# A nanobody against a NifU family protein

The surface this nanobody covers on its target, a NifU family protein from an Actinomycetota bacterium, consists of short helical stretches and the loops beside them. It mixes hydrophobic side chains with acidic ones and includes a pair of cysteines.

Target sequence: MTPEPSPTGLDAGLDAVRVFLGPDGADVTPTGWDPASGRLALRLELAGAECPECVIPQPMLGELMLGAIAEHAPEVQGVDLDDPRETDPAFTGH

Starting nanobody: QVQLVESGGGLVQAEGSLRLSCLVSGDISNEYLMGWYRQAPGKQREFVARIYSDDSTEYADSVRGRFTISKDNSKKTLYLQMGSLQPEDTAVYYCRLFADGTYWGQGTQVTVSS

A model of the two together, with the target as the first chain:
């Protein structure tokens, strides 16, 4: 069926996102892809970030991710970002 | 090439006020975010305040009500007005810009004496 669901060019797009996440120790992990809707699911990784609040905040982060990824993988129409700063109440930037 | 230069730091007595400036040189996009961050000796860097291109603002709880972030687009300058300063506000204050890339200034020292 779909053993390789990832878009061609996704890795290059993720590397472009990492250019603006890496200086703060943050990273991104793809967690899902729906080719029918063009929705890419991503998770923001903050375990390596000494200052999670220094990392680009939403909504700007989501906009930058989509722009960078779509340049390399044009079938991506939207990004659904799992950002622990918004979803985990125990996450306080420590 | 974009550069950020902070100024306005110094020594001030507790309950005093200080205004930091950050001059932005170079061309930046219409969509940007600027902010102030600080790092005390032996501590991790922390967020202080940020301002978006549409002038909306966010503050850390520790400074809300005492600090005001603002910008002057014509002078390409970011400001941090700091009031009711306390010794725990002592830190190196850094300006940061998110635009076509990410940029840090070199920092300006603020020392609040008791």
């Amino acid at each position: 069926m779909t053993p390789e669901p990832s878009p061609t060019g996704l890795d290059a797009g993720l590397d472009a996102v990492r250019v603006f996440l890496g200086p703060d120790g943050a990273d991104v992990t793809p967690t899902g892809w729906d080719p029918a809707s063009g929705r890419l699911a991503l998770r923001l990784e903050l375990a390596g970030a000494e200052c999670p609040e220094c990392v680009i905040p939403q909504p700007m982060l989501g906009e930058l991710m989509l722009g960078a990824i779509a340049e390399h993988a044009p079938e991506v129409q939207g990004v659904d970002l799992d950002d622990p700063r918004e979803t985990d109440p125990a996450f306080t930037g420590h | 090439q974009v550069q950020l230069v902070e100024s306005g730091g110094g020594l001030v007595q507790a309950e005093g006020s200080l205004r930091l400036s950050c001059l932005v040189s170079g061309d930046i996009s219409n969509e940007y975010l600027m902010g102030w961050y600080r790092q005390a000796p032996g501590k991790q860097r922390e967020f202080v305040a940020r301002i978006y291109s549409d002038d909306s603002t966010e503050y850390a709880d520790s400074v809300r009500g005492r600090f005001t972030i603002s910008k002057d687009n014509s002078k390409k300058t970011l400001y941090l007005q700091m009031g009711s300063l306390q010794p725990e506000d002592t830190a190196v204050y850094y300006c940061r810009l998110f635009a076509d890339g990410t940029y840090w200034g070199q920092g300006t020292q603020v020392t609040v004496s008791s």

Residues are numbered sequentially along each chain, without an antibody numbering scheme. All structures and effects described here come from computation, and none has been measured in an experiment.

At the start, the nanobody's CDR3 lies against target Phe20, Asp24, Cys54, Ile56 and Met60. CDR1 and CDR2 reach target Pro57 and its neighbours, while the framework meets target Glu50, Glu53 and Cys54. Each mutant is built on the running best and compared with it.

## CDR3 and its neighbours

The first mutant is Arg96Gln + Phe98Leu. In CDR3, Arg96 forms a salt bridge with target Asp24 and a hydrogen bond to the backbone of target Cys54, while Phe98 rests against target Ile56 and Met60. The predicted effect is strongly negative, and the mutant cannot be placed reliably on the target. Glutamine has no charge to pair with the aspartate, a plausible cause, although the leucine may contribute.

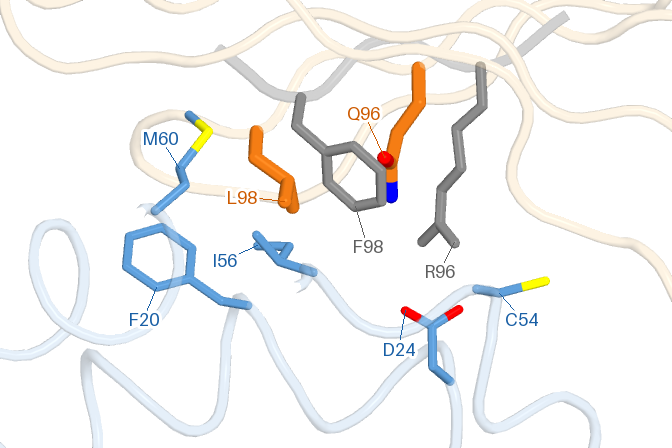
Arg96Gln + Phe98Leu near target Phe20, Asp24, Cys54, Ile56 and Met60, with old side chains in gray, new ones in orange and target residues in blue. Only one of the repeated predictions is pictured each time, with dashes for its possible hydrogen bonds; the text counts only contacts that most of the models share.

Phe98Ile + Ala99Ser changes the same phenylalanine and the adjacent alanine, which only grazes target Met60. This pair has a positive predicted effect and becomes the running best. Ile98 keeps the contact with target Ile56 and exchanges Met60 for Phe20, which Ser99 also brushes. Elsewhere, nanobody Tyr32 settles against target Met60 and Leu64, and Gln44 gains a hydrogen bond to the backbone of target Glu50. A compact, branched side chain may fit well between Phe20 and Ile56, but the serine's share is unknown.

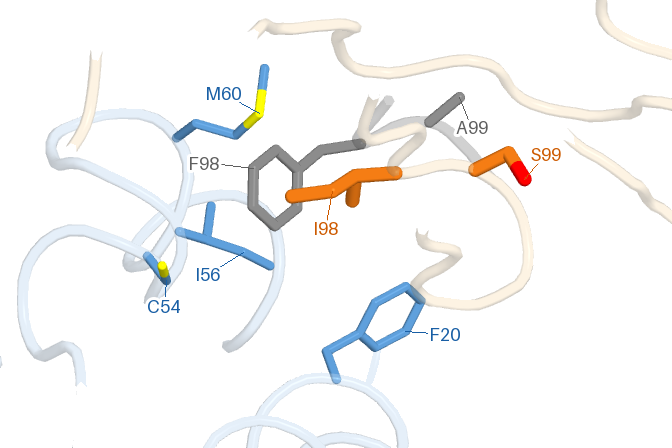
Phe98Ile + Ala99Ser beside target Phe20, Cys54, Ile56 and Met60.

Arg96Tyr + Ile98Ala replaces the arginine paired with target Asp24 and the isoleucine lying against target Phe20 and Ile56. The result is a large negative predicted effect, with no dependable model of the complex. Losing either the positive charge or the hydrophobic bulk could account for it.

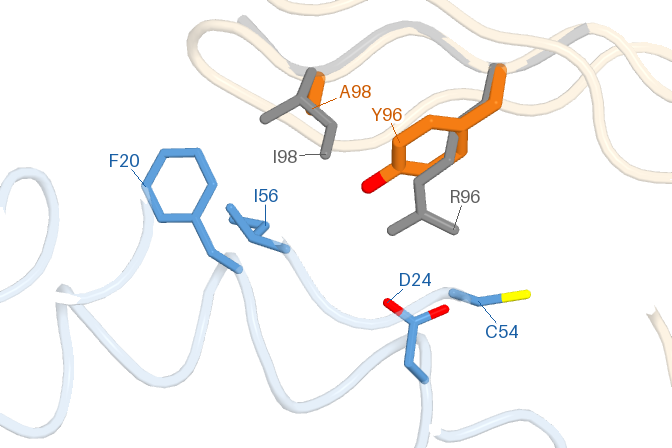
Arg96Tyr + Ile98Ala, overlaid on the earlier design's pose, with target Phe20, Asp24, Cys54 and Ile56.

In Tyr32Ile + Asp100Trp, the CDR1 tyrosine covers target Met60 and Leu64, and the CDR3 aspartate sits at the fringe of target Val19 and Phe20. Here the predicted effect is sharply negative, and the binding position becomes uncertain. Both new residues are hydrophobic, like the nearby surface, so the trouble may lie in their shape or in the conformation of the loops.

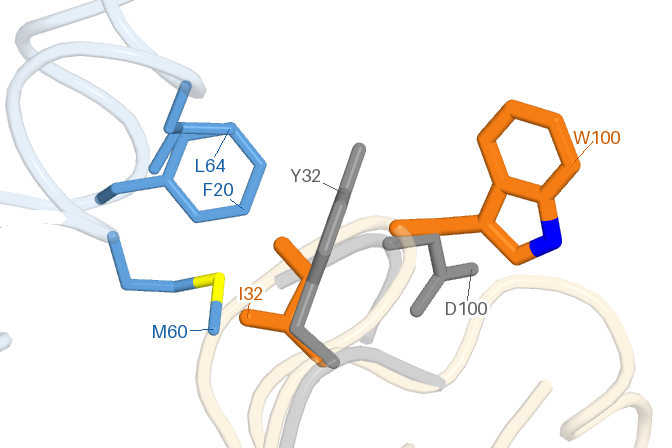
Tyr32Ile + Asp100Trp with target Phe20, Met60 and Leu64.

Gly101Tyr + Thr102Ile alters two CDR3 residues facing target Phe20, which the glycine skims and the threonine contacts more fully. The predicted effect proves strongly negative, leaving no trustworthy placement. Larger residues may crowd this spot, and glycine may allow a backbone turn that other residues resist.

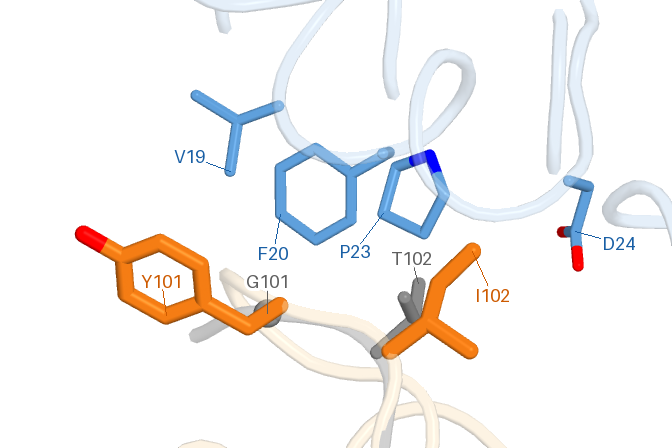
Gly101Tyr + Thr102Ile, superposed on the earlier design's pose, near target Val19, Phe20, Pro23 and Asp24.

Tyr52Asn + Arg96Phe changes a CDR2 tyrosine lying on target Pro57 and Met60, together with the partner of target Asp24. For this mutant the predicted effect is heavily negative, and no well-defined complex emerges. Phenylalanine cannot form the salt bridge, and asparagine offers less nonpolar surface than tyrosine, so both changes are suspect.

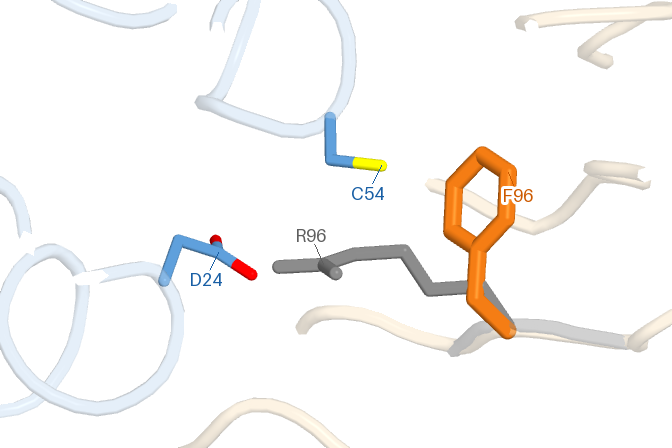
Arg96Phe, set on the earlier design's pose, beside target Asp24 and Cys54.

Ile98Met + Gly101Asp replaces the isoleucine between target Phe20 and Ile56 and the glycine at the edge of Phe20. A strongly negative predicted effect follows, with the nanobody's position unresolved. Flexible methionine may fill the space less well, or the aspartate may be unwelcome on a face that already carries target Asp24.

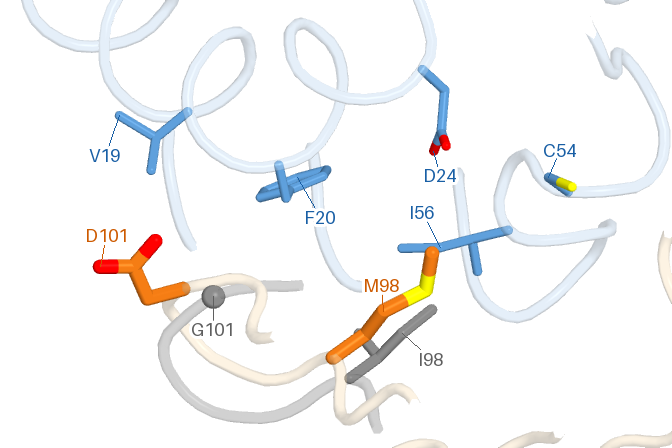
Ile98Met + Gly101Asp among target Val19, Phe20, Asp24, Cys54 and Ile56.

Ile98Met + Asp100Gln pairs the same change at 98 with one at the aspartate that lightly meets target Val19 and Phe20. The predicted effect is again very negative, without a reliable bound arrangement. Methionine is common to this mutant and the previous one, which points toward it without isolating it. Asp100 might also help shape the loop.

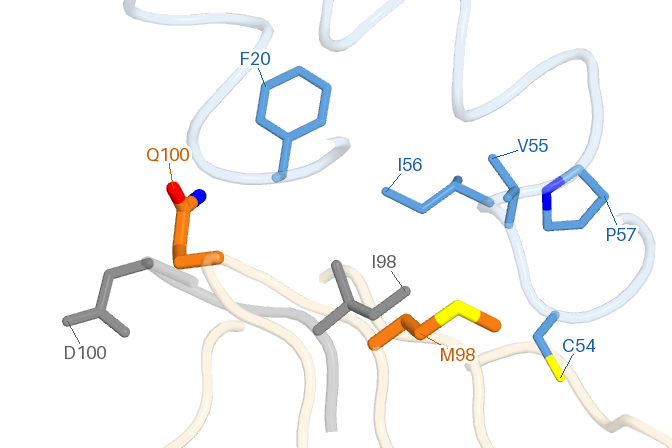
Ile98Met + Asp100Gln with target Phe20, Cys54, Val55, Ile56 and Pro57.

Arg96Lys + Thr102Ala changes the arginine that pairs with target Asp24 and the threonine against target Phe20. The predicted effect is strongly positive, making this the running best. Lys96 keeps the salt bridge and restores the hydrogen bond to the target Cys54 backbone seen in the starting design. Ala102 touches both Phe20 and Pro23 of the target, and framework Trp104 gains a hydrogen bond to target Asp24. Smaller side chains may let this region sit closer while retaining its charge, though neither change can be credited alone. The gain comes despite nanobody Tyr52 losing target Pro57 and nanobody Glu46 approaching the like-charged target Glu53.

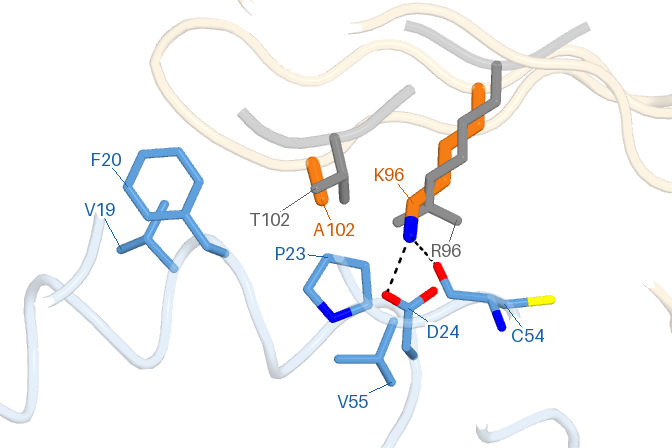
Arg96Lys + Thr102Ala near target Val19, Phe20, Pro23, Asp24, Cys54 and Val55.

## CDR1 and the Met60 patch

Glu31Met + Tyr32Leu lies wholly in CDR1. Glu31 has no consistent contact in the running best, and Tyr32 lies across target Met60 and Leu64. With a positive predicted effect, both changes are carried forward. Met31 also makes no lasting contact, Leu32 keeps only Met60, and nanobody Gln44 loses a contact with target Cys51. The contacts do not explain the gain. Removing a negative charge might help, since Glu31 sits near target Glu63 in the starting design.

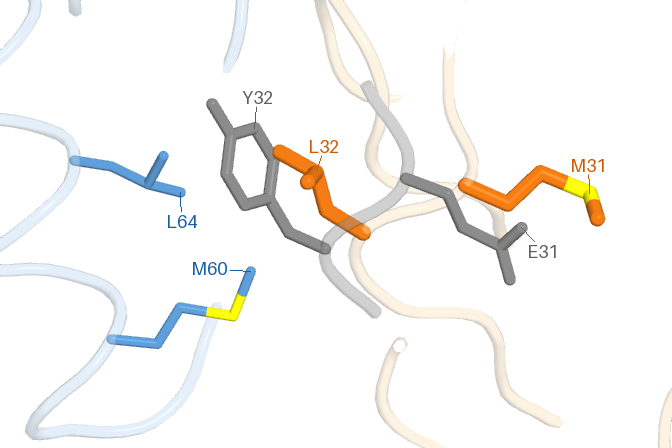
Glu31Met + Tyr32Leu beside target Met60 and Leu64.

## CDR2, CDR3 and the surface around Asp24

Tyr52Asp + Lys96Leu replaces the tyrosine on target Met60 and the lysine that links target Asp24 with the Cys54 backbone. Its predicted effect is strongly negative, and the model settles on no credible complex. Leucine can make neither of lysine's polar interactions, and aspartate is probably a poor neighbour for the nonpolar methionine.

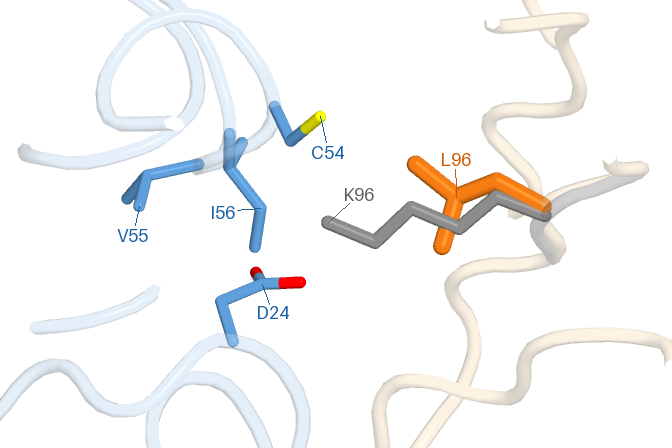
Lys96Leu, overlaid on the earlier design's pose, with target Asp24, Cys54, Val55 and Ile56.

Arg50Lys + Lys96Ala changes a CDR2 arginine resting on target Pro57, along with the lysine that bridges to target Asp24. The predicted effect is large and negative, with the docking left in doubt. Removal of the charge at 96 is the likelier cause, so little can be concluded about lysine at 50.

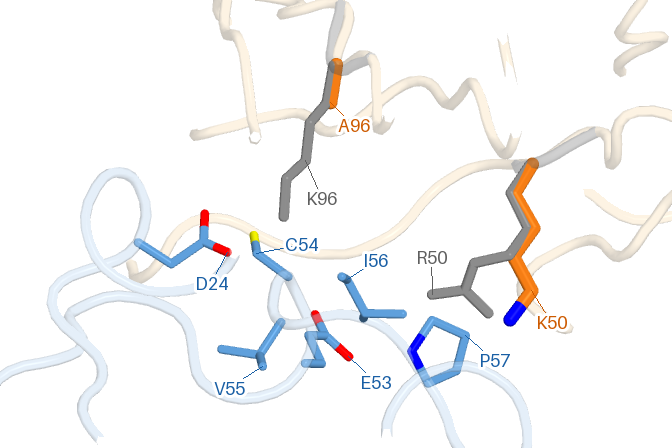
Arg50Lys + Lys96Ala, superposed on the earlier design's pose, near target Asp24, Glu53, Cys54, Ile56 and Pro57.

Lys96Arg + Ala102Asp returns arginine to the position facing target Asp24 and replaces the alanine against target Phe20 and Pro23. This combination has a severely negative predicted effect and cannot be positioned with confidence. Arginine supports a complex in earlier designs, so suspicion falls more on the aspartate, which would put a charge against nonpolar rings and close to target Asp24.

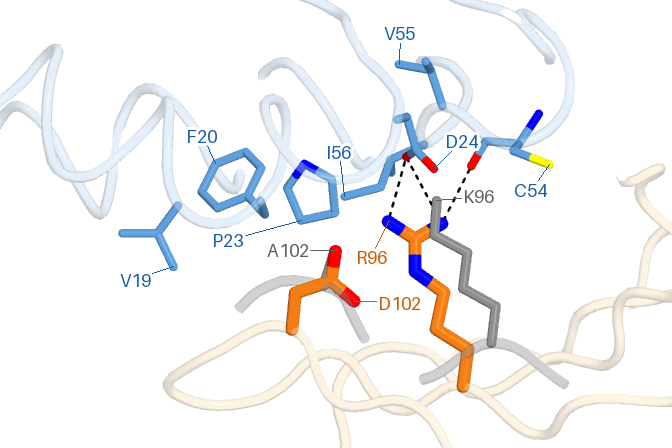
Lys96Arg + Ala102Asp among target Phe20, Pro23, Asp24, Cys54 and Ile56.

Gly101Leu + Ala102Phe enlarges the glycine that brushes target Val19 and Phe20 and the alanine that meets Phe20 and Pro23. Once more the predicted effect is strongly negative, and no reliable complex is found. As with Gly101Tyr + Thr102Ile, the likely reading is that this end of CDR3 has little room, even for hydrophobic side chains.

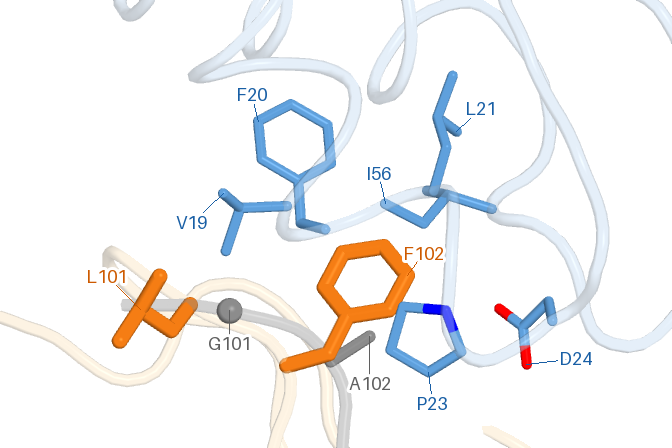
Gly101Leu + Ala102Phe with target Val19, Phe20, Leu21, Pro23 and Asp24.

## The side chains around Met60

Leu32Tyr + Tyr52Val changes a CDR1 residue and a CDR2 residue that both touch target Met60. The predicted effect is negative by a wide margin. Val52 still reaches Met60, but Tyr32 only grazes it, and nanobody Trp104 loses its contact with target Pro23. Tyrosine at 32 is tolerated in earlier designs alongside Tyr52, so the smaller valine, or the combination, may let the nanobody shift.

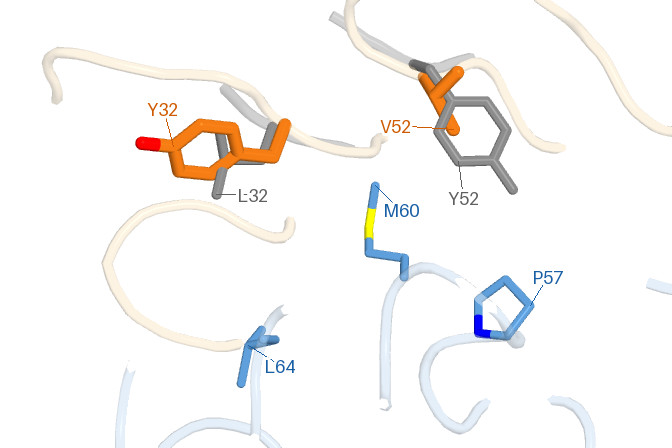
Leu32Tyr + Tyr52Val beside target Pro57, Met60 and Leu64.

Leu33Phe + Lys96Arg replaces a CDR1 leucine on target Met60 and the lysine that engages target Asp24 and Cys54. The predicted effect is strongly negative. Phe33 spreads over target Ile56, Pro57 and Met60, and Arg96 retains both the salt bridge and the backbone hydrogen bond, yet nanobody Trp104 again loses target Pro23. The larger side chains may hold the surfaces apart, in which case extra local contact comes at the cost of overall fit.

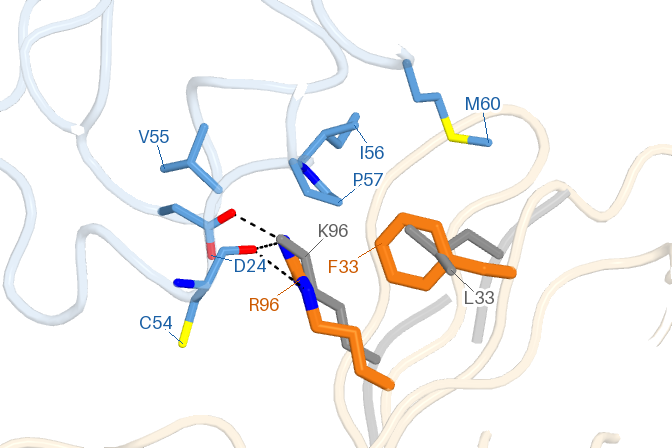
Leu33Phe + Lys96Arg near target Asp24, Cys54, Ile56, Pro57 and Met60.

## What the target wants from a binder

The best design overall carries Glu31Met + Tyr32Leu + Arg96Lys + Phe98Ile + Ala99Ser + Thr102Ala. Its interface is modelled with confidence, and the predicted effect relative to the start is strongly positive.

Final nanobody: QVQLVESGGGLVQAEGSLRLSCLVSGDISNMLLMGWYRQAPGKQREFVARIYSDDSTEYADSVRGRFTISKDNSKKTLYLQMGSLQPEDTAVYYCKLISDGAYWGQGTQVTVSS

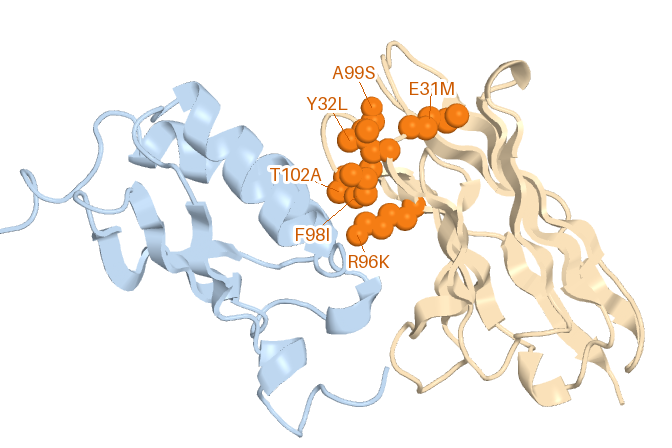
The whole final complex, with the target in pale blue, the nanobody in pale orange and the side chains that differ from the start as orange spheres.

The predictions favor a positive charge at nanobody position 96, where it can pair with target Asp24 and donate a hydrogen bond to the Cys54 backbone. Lysine appears preferable to arginine, and every mutant with an uncharged residue there loses a reliable placement. Nearby, the favored residues are a compact hydrophobic isoleucine at 98, against target Phe20 and Ile56, and a small alanine at 102, against target Phe20 and Pro23.

Target Met60 is best covered by the nonpolar surfaces of nanobody Leu32, Leu33 and Tyr52, with Arg50 on the nearby target Pro57. The unchanged framework supplies the rest of the modelled interface: Tyr37, Gln44, Arg45 and Phe47 lie along target Glu50 to Cys54, and Trp104 meets target Pro23, Asp24 and Cys54.

The predictions argue against removing the charge at 96, adding bulk or acidic groups at 101 and 102, replacing Asp100, shrinking Tyr52 or enlarging Leu33. Because every mutant combines two changes, each of these preferences is an inference, best supported where several mutants agree.